A binder at this site had to cope with a surface rich in lysine and arginine, pairing with those charges while also covering exposed aromatic and aliphatic side chains. The target was a TetR family transcriptional regulator from Enterobacteriaceae, and the binder was a nanobody. All structures and binding effects described here were computed, not measured.

Target sequence: MSDTTPKRKNDPEGLKKRILAGALQTFAEYGMQGARMEQIAELAQTTKRIVVYHFINKEKLYIEVLEQVYQAIR

Starting nanobody: QVQLVETGGGSVQAGDSLTLSCAASERIEGLIAMGWYRQVPGKEREPVAALLVGSGKTNYADSVEGRFTISRDNAKNTMYLRMSSLKPEDTAVYYCAADRRGDDGTEYGYWGQGTQVTVSS

Numbering runs sequentially along each chain, without an antibody scheme. In the starting model, binder A33, A50, L52 and D99 surrounded target Y53. Target R49 formed a salt bridge with binder D99, hydrogen-bonded to the CDR3 backbone and lay against binder W111. Framework residues D62 and E65 paired with target K60. Each trial was compared with the incumbent, the best design up to that point.

Trial 1 made the substitution Y108V in CDR3, where the tyrosine had no lasting contact with the target. Predicted binding improved, and V108 was carried forward. The valine only grazed target R49, so the contacts did not explain the gain.

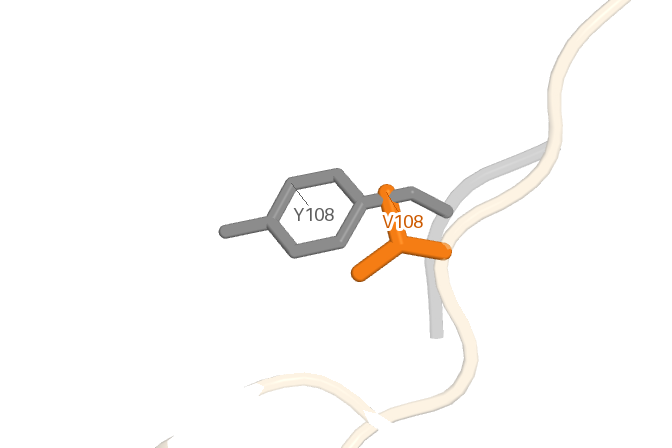
Y108V, with no target residue near enough to draw; close-ups show the old side chain in gray, the new one in orange and target residues in blue. In every panel, a dashed line is a polar contact in that particular model; a bond that most other predictions lack is treated as absent in the text.

Trial 2 combined D99M and G109W in CDR3. Besides its salt bridge, D99 hydrogen-bonded to target Y53 and lay against target R49, I50 and Y53, while G109 just brushed R49. Predicted binding was greatly reduced. The variant could not be placed reliably on the target, and either the lost carboxylate or the added bulk could have been responsible.

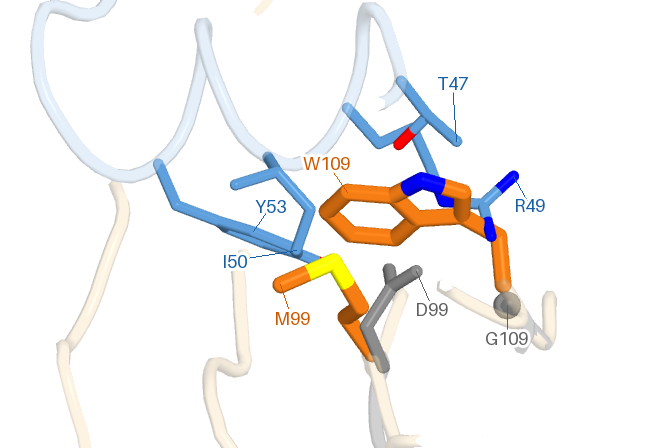
D99M and G109W, overlaid on the incumbent's pose, with target T47, R49, I50 and Y53.

In trial 3, D99F and G109R replaced the same two neighbours of target R49. Again predicted binding fell sharply, and no dependable pose emerged. Removing an acid while adding a positive charge beside an arginine was plausibly unfavorable, though the effects were not separated.

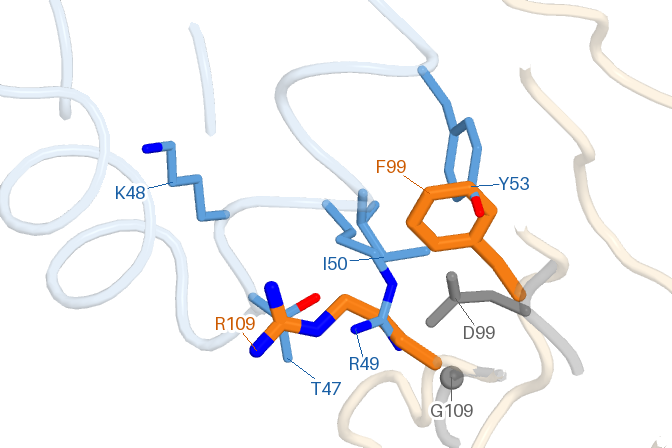
D99F and G109R, overlaid on the incumbent's pose, with target T47, K48, R49, I50 and Y53.

Trial 4 paired K57R in CDR2 with R101Y in CDR3. K57 sat near the like charge of target K16, and R101, which had touched target N10 at the start, had no stable partner in the incumbent. The pair improved predicted binding, and both were kept. Y101 rested against N10, while R57 remained near K16. Shedding a positive charge near the target's basic loop may have helped, but neither substitution could be credited alone.

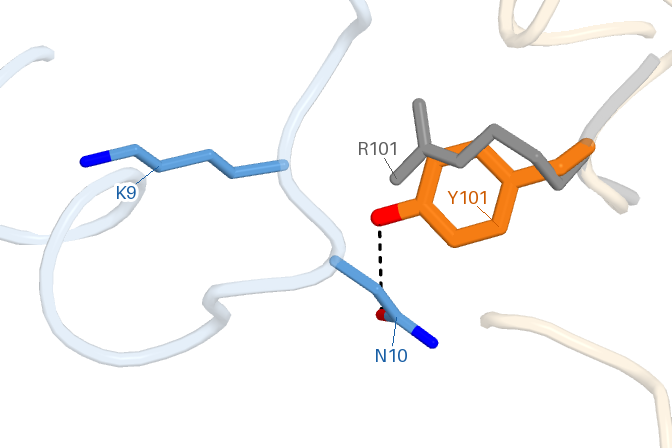
R101Y beside target K9 and N10.

Trial 5 introduced M34Y in CDR1 and L52F in CDR2. M34 had marginal contact with target Y53, and L52 lay against target Y53 and H54. A large reduction in predicted binding followed. The new rings kept those contacts, but the backbone of binder A98 lost a hydrogen bond it had made to Y53 in the incumbent. Extra bulk may have disturbed the fit around that tyrosine.

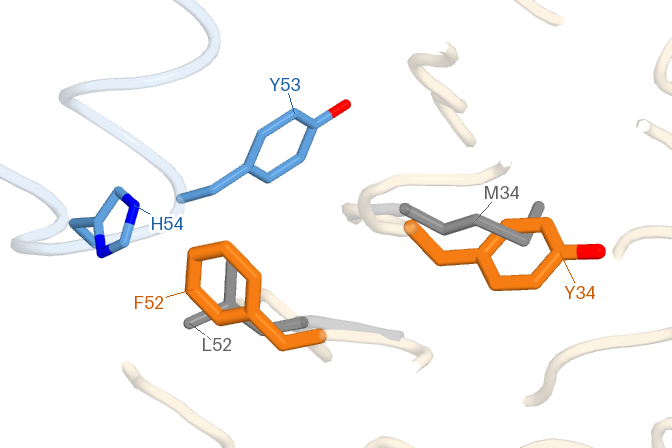
L52F and M34Y with target Y53 and H54.

Trial 6 tested G35D, at a CDR1 glycine that only just reached target Y53. Predicted binding was much reduced, and the model settled on no clear arrangement. There was probably little room for a side chain here, especially a charged one that would have to give up its water.

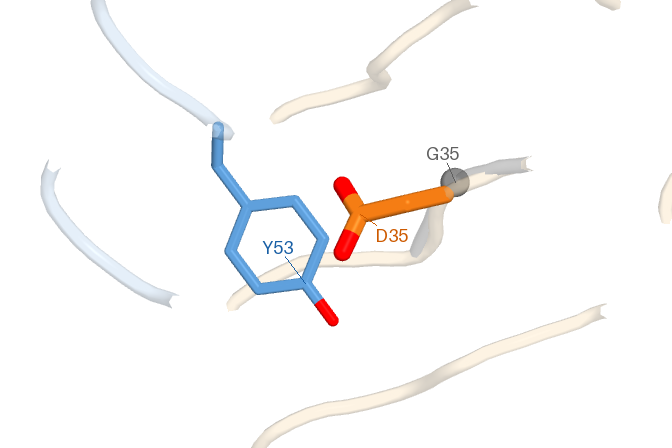
G35D, overlaid on the incumbent's pose, near target Y53.

In trial 7, A50Y replaced a CDR2 alanine whose methyl group sat against target Y53. This strongly reduced predicted binding. The complex became uncertain, probably because the new ring needed space occupied by the target's own tyrosine.

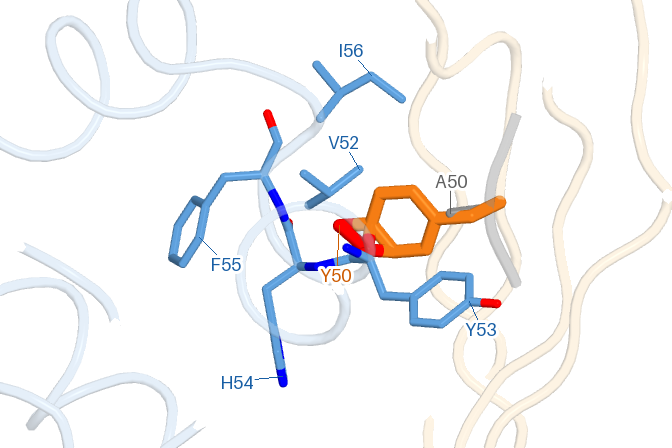
A50Y with target V52, Y53, H54, F55 and I56.

Trial 8 joined A33D in CDR1 to R57Q in CDR2. A33 contacted target Y53, and R57 lay near target K16. Predicted binding dropped steeply, with no reliable placement of the binder. A carboxylate pressed against an aromatic ring was a plausible cause, although losing the arginine could also have mattered.

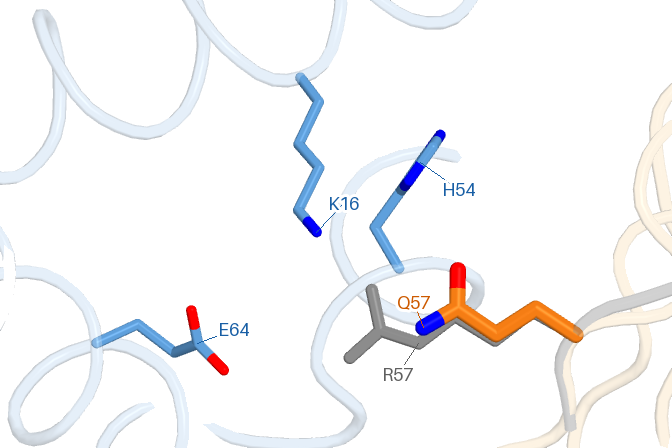
R57Q, overlaid on the incumbent's pose, with target K16, H54 and E64.

Trial 9 made D99V and Y101Q in CDR3, where D99 engaged target R49, I50 and Y53, and Y101 leaned on target N10. The result was greatly reduced predicted binding. No trustworthy contacts could be read. Valine could supply neither the salt bridge nor the side-chain hydrogen bond of aspartate, but this trial alone could not divide the blame.

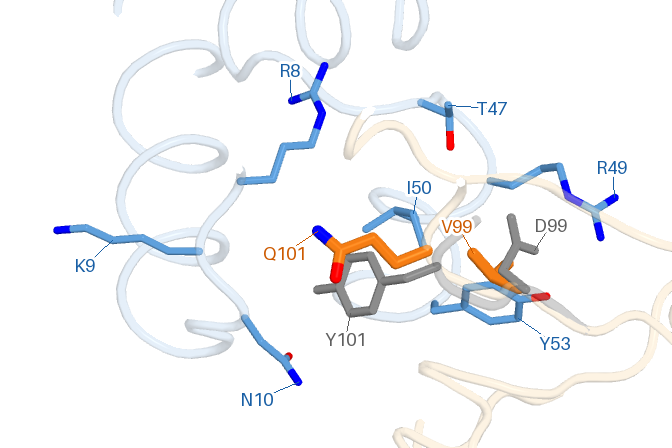
D99V and Y101Q, overlaid on the incumbent's pose, with target residues including N10, R49, I50 and Y53.

Trial 10 tested A98Y, at a CDR3 residue whose backbone hydrogen-bonded to target R49 and Y53. Predicted binding was reduced by a wide margin. Only the bond to R49 survived, suggesting that the larger side chain shifted the backbone relative to Y53.

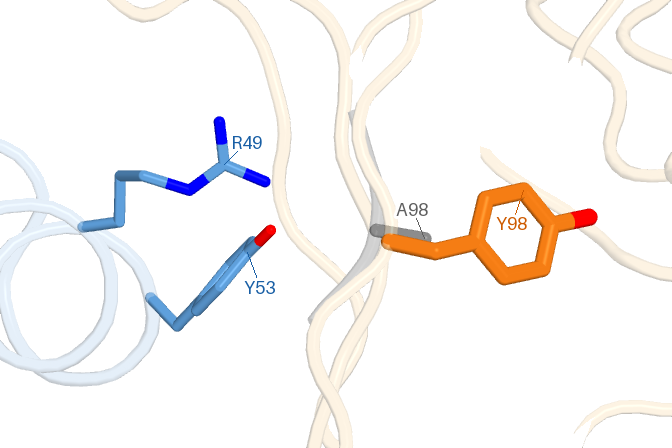
A98Y with target R49 and Y53.

Trial 11 used A33F alone to replace the CDR1 methyl group touching target Y53. The substitution severely reduced predicted binding and left the pose unresolved. Since phenylalanine is also nonpolar, size was the likely problem.

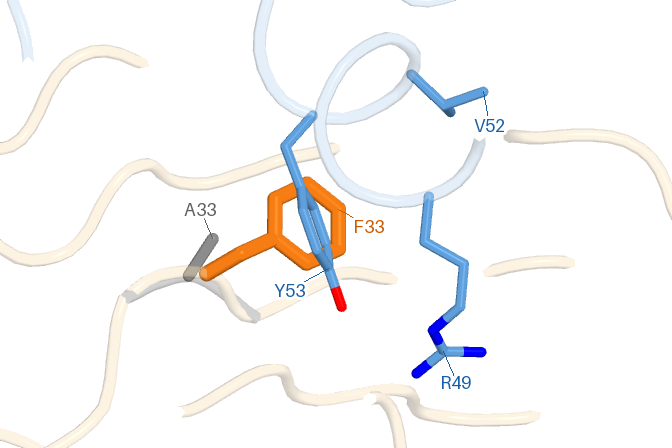
A33F, overlaid on the incumbent's pose, with target R49, V52 and Y53.

Trial 12 changed two glycines, through G54D in CDR2 and G109E in CDR3. G54 had no persistent target contact, and G109 skimmed target R49. Predicted binding fell far below the incumbent's, and no convincing complex formed. Acids should complement a basic surface, but one or both positions may have needed glycine's small size or backbone freedom.

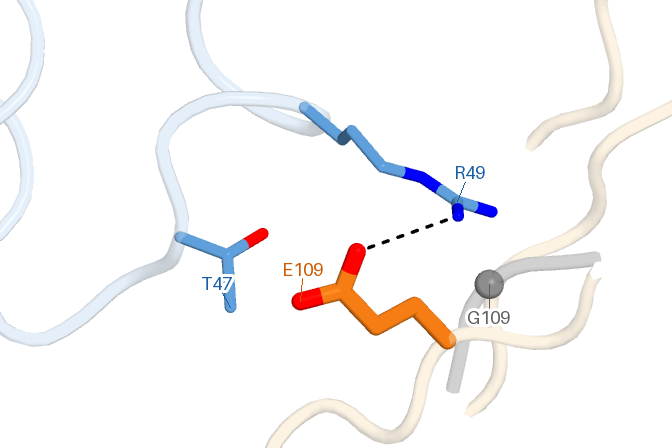
G109E with target T47 and R49.

Trial 13 made Y101Q by itself, replacing the ring that lay on target N10. Predicted binding was essentially unchanged, and the incumbent stayed. Q101 had no regular partner. Binder I32 lost contact with target I50, and binder E107 lost contacts with target T46 and T47, while binder D99 gained a backbone hydrogen bond to target Y53. The ring thus seemed dispensable, which pointed to D99V as the damaging substitution in trial 9.

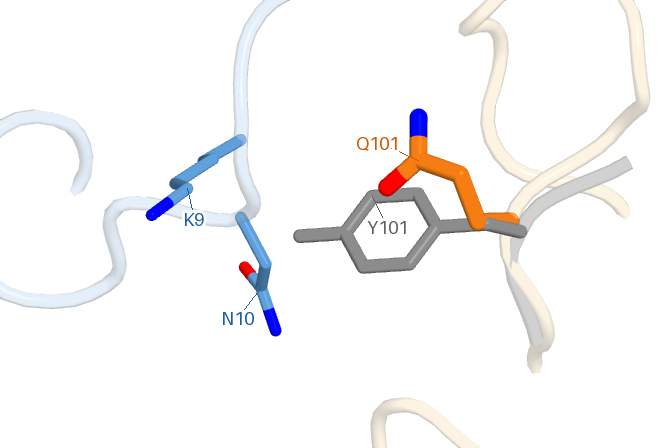
Y101Q beside target K9 and N10.

In trial 14, G109N was the sole substitution, at the glycine bordering target R49. Predicted binding was heavily reduced. The binder had no well-defined position, as with every other replacement of G109, suggesting a need for glycine's compactness or backbone geometry. Changing this position might therefore have sufficed to cause the losses in trials 2, 3 and 12.

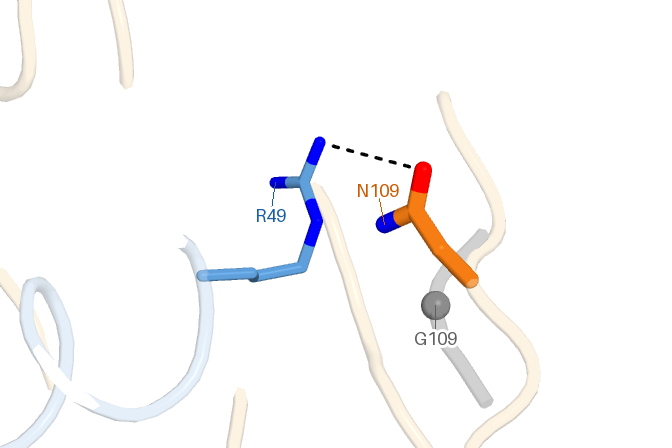
G109N next to target R49.

Trial 15 tested T106L, at a CDR3 threonine in light contact with target R8. It left predicted binding about the same and was not kept. The leucine made no consistent contact, as expected of a peripheral position.

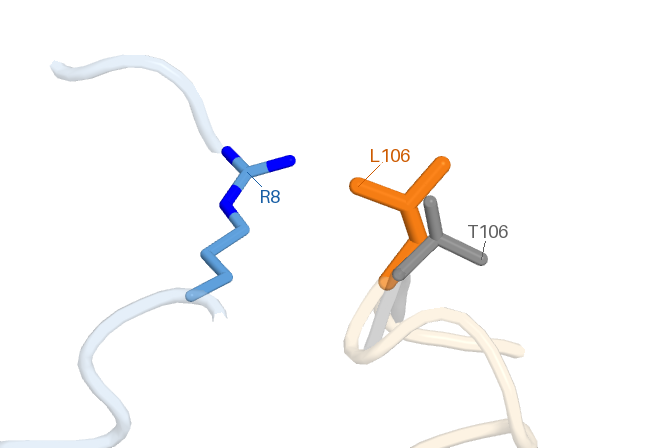
T106L near target R8.

Trial 16 made A98N, returning to the alanine whose backbone bonded to target R49 and Y53. There was a large drop in predicted binding. The Y53 bond disappeared, as did the bond from binder E107 to the backbone of target T47. An amide and an aromatic ring had now broken the same Y53 bond, implying a limit on size.

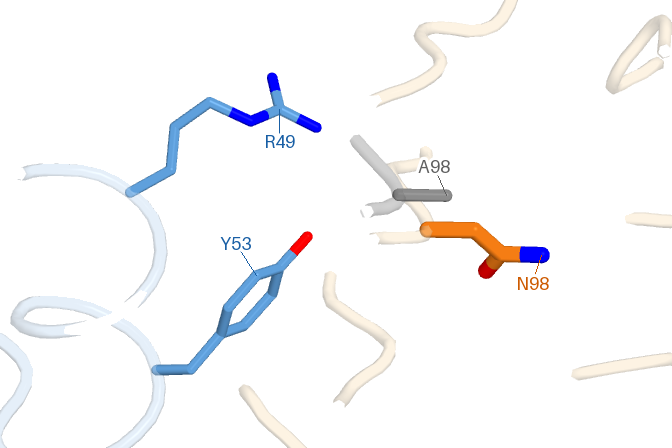
A98N with target R49 and Y53.

In trial 17, L52V shortened the CDR2 leucine that touched target Y53 and H54. Predicted binding was improved, and this variant became the incumbent. Binder V52 touched only H54, but binder L31 gained a backbone hydrogen bond to target N10, binder S55 met target P12, and binder E107 settled against target T47. The smaller side chain may have let the surrounding loops sit closer.

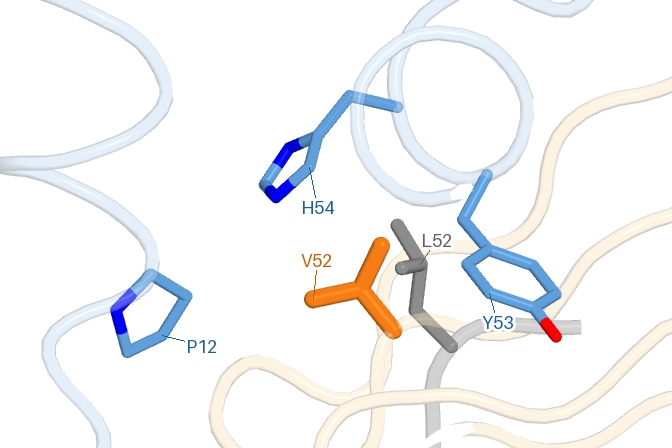
L52V with target P12, Y53 and H54.

Trial 18 combined V52L with Y101I. Binder V52 contacted target H54, and Y101 now lay against target R8 and N10. Predicted binding was reduced, so the incumbent stood. Leucine regained target Y53, but the contacts acquired in trial 17 vanished. I101 found no steady partner, although binder I32 reached N10. The reversal fitted a preference for valine at binder position 52, without excluding a contribution from Y101I.

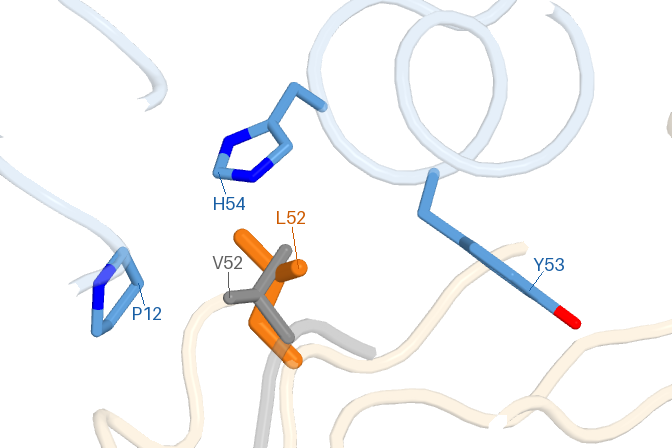
V52L with target P12, Y53 and H54.

The best design overall came from trial 17 and carried L52V, K57R, R101Y and Y108V. Its predicted binding was greatly improved over the start, and its interface was modelled with confidence.

Final nanobody: QVQLVETGGGSVQAGDSLTLSCAASERIEGLIAMGWYRQVPGKEREPVAALVVGSGRTNYADSVEGRFTISRDNAKNTMYLRMSSLKPEDTAVYYCAADRYGDDGTEVGYWGQGTQVTVSS

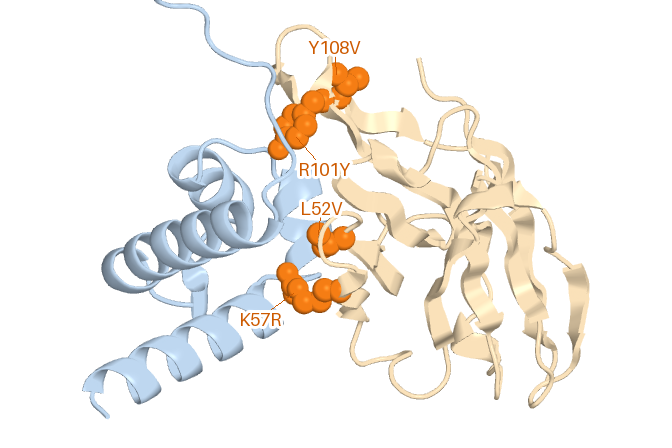
The final complex, with the target in pale blue, the binder in pale orange and side chains that differ from the start as orange spheres.

The predictions favored a binder that left room for target Y53 and offered an acid to target R49. That meant alanine at binder positions 33, 50 and 98, glycine at 35 and 109, valine rather than leucine at 52, and aspartate at 99 to engage both target residues. The backbones of binder A98 and Y110 and the ring of W111 completed the hold on R49.

Around this core, binder E107 paired with target R8 and hydrogen-bonded to target T46 and T47, binder N59 bonded to the backbone of target Y53 and H54, and binder D62 and E65 met target K60, though none of these was varied. Valine was favored over tyrosine at binder position 108, and R57 and Y101 were favored as a pair, while positions 101 and 106 each tolerated a replacement. The predictions argued against removing the acid at 99, enlarging the small residues around target Y53 and R49, or putting acids into those tight positions simply because the target was basic.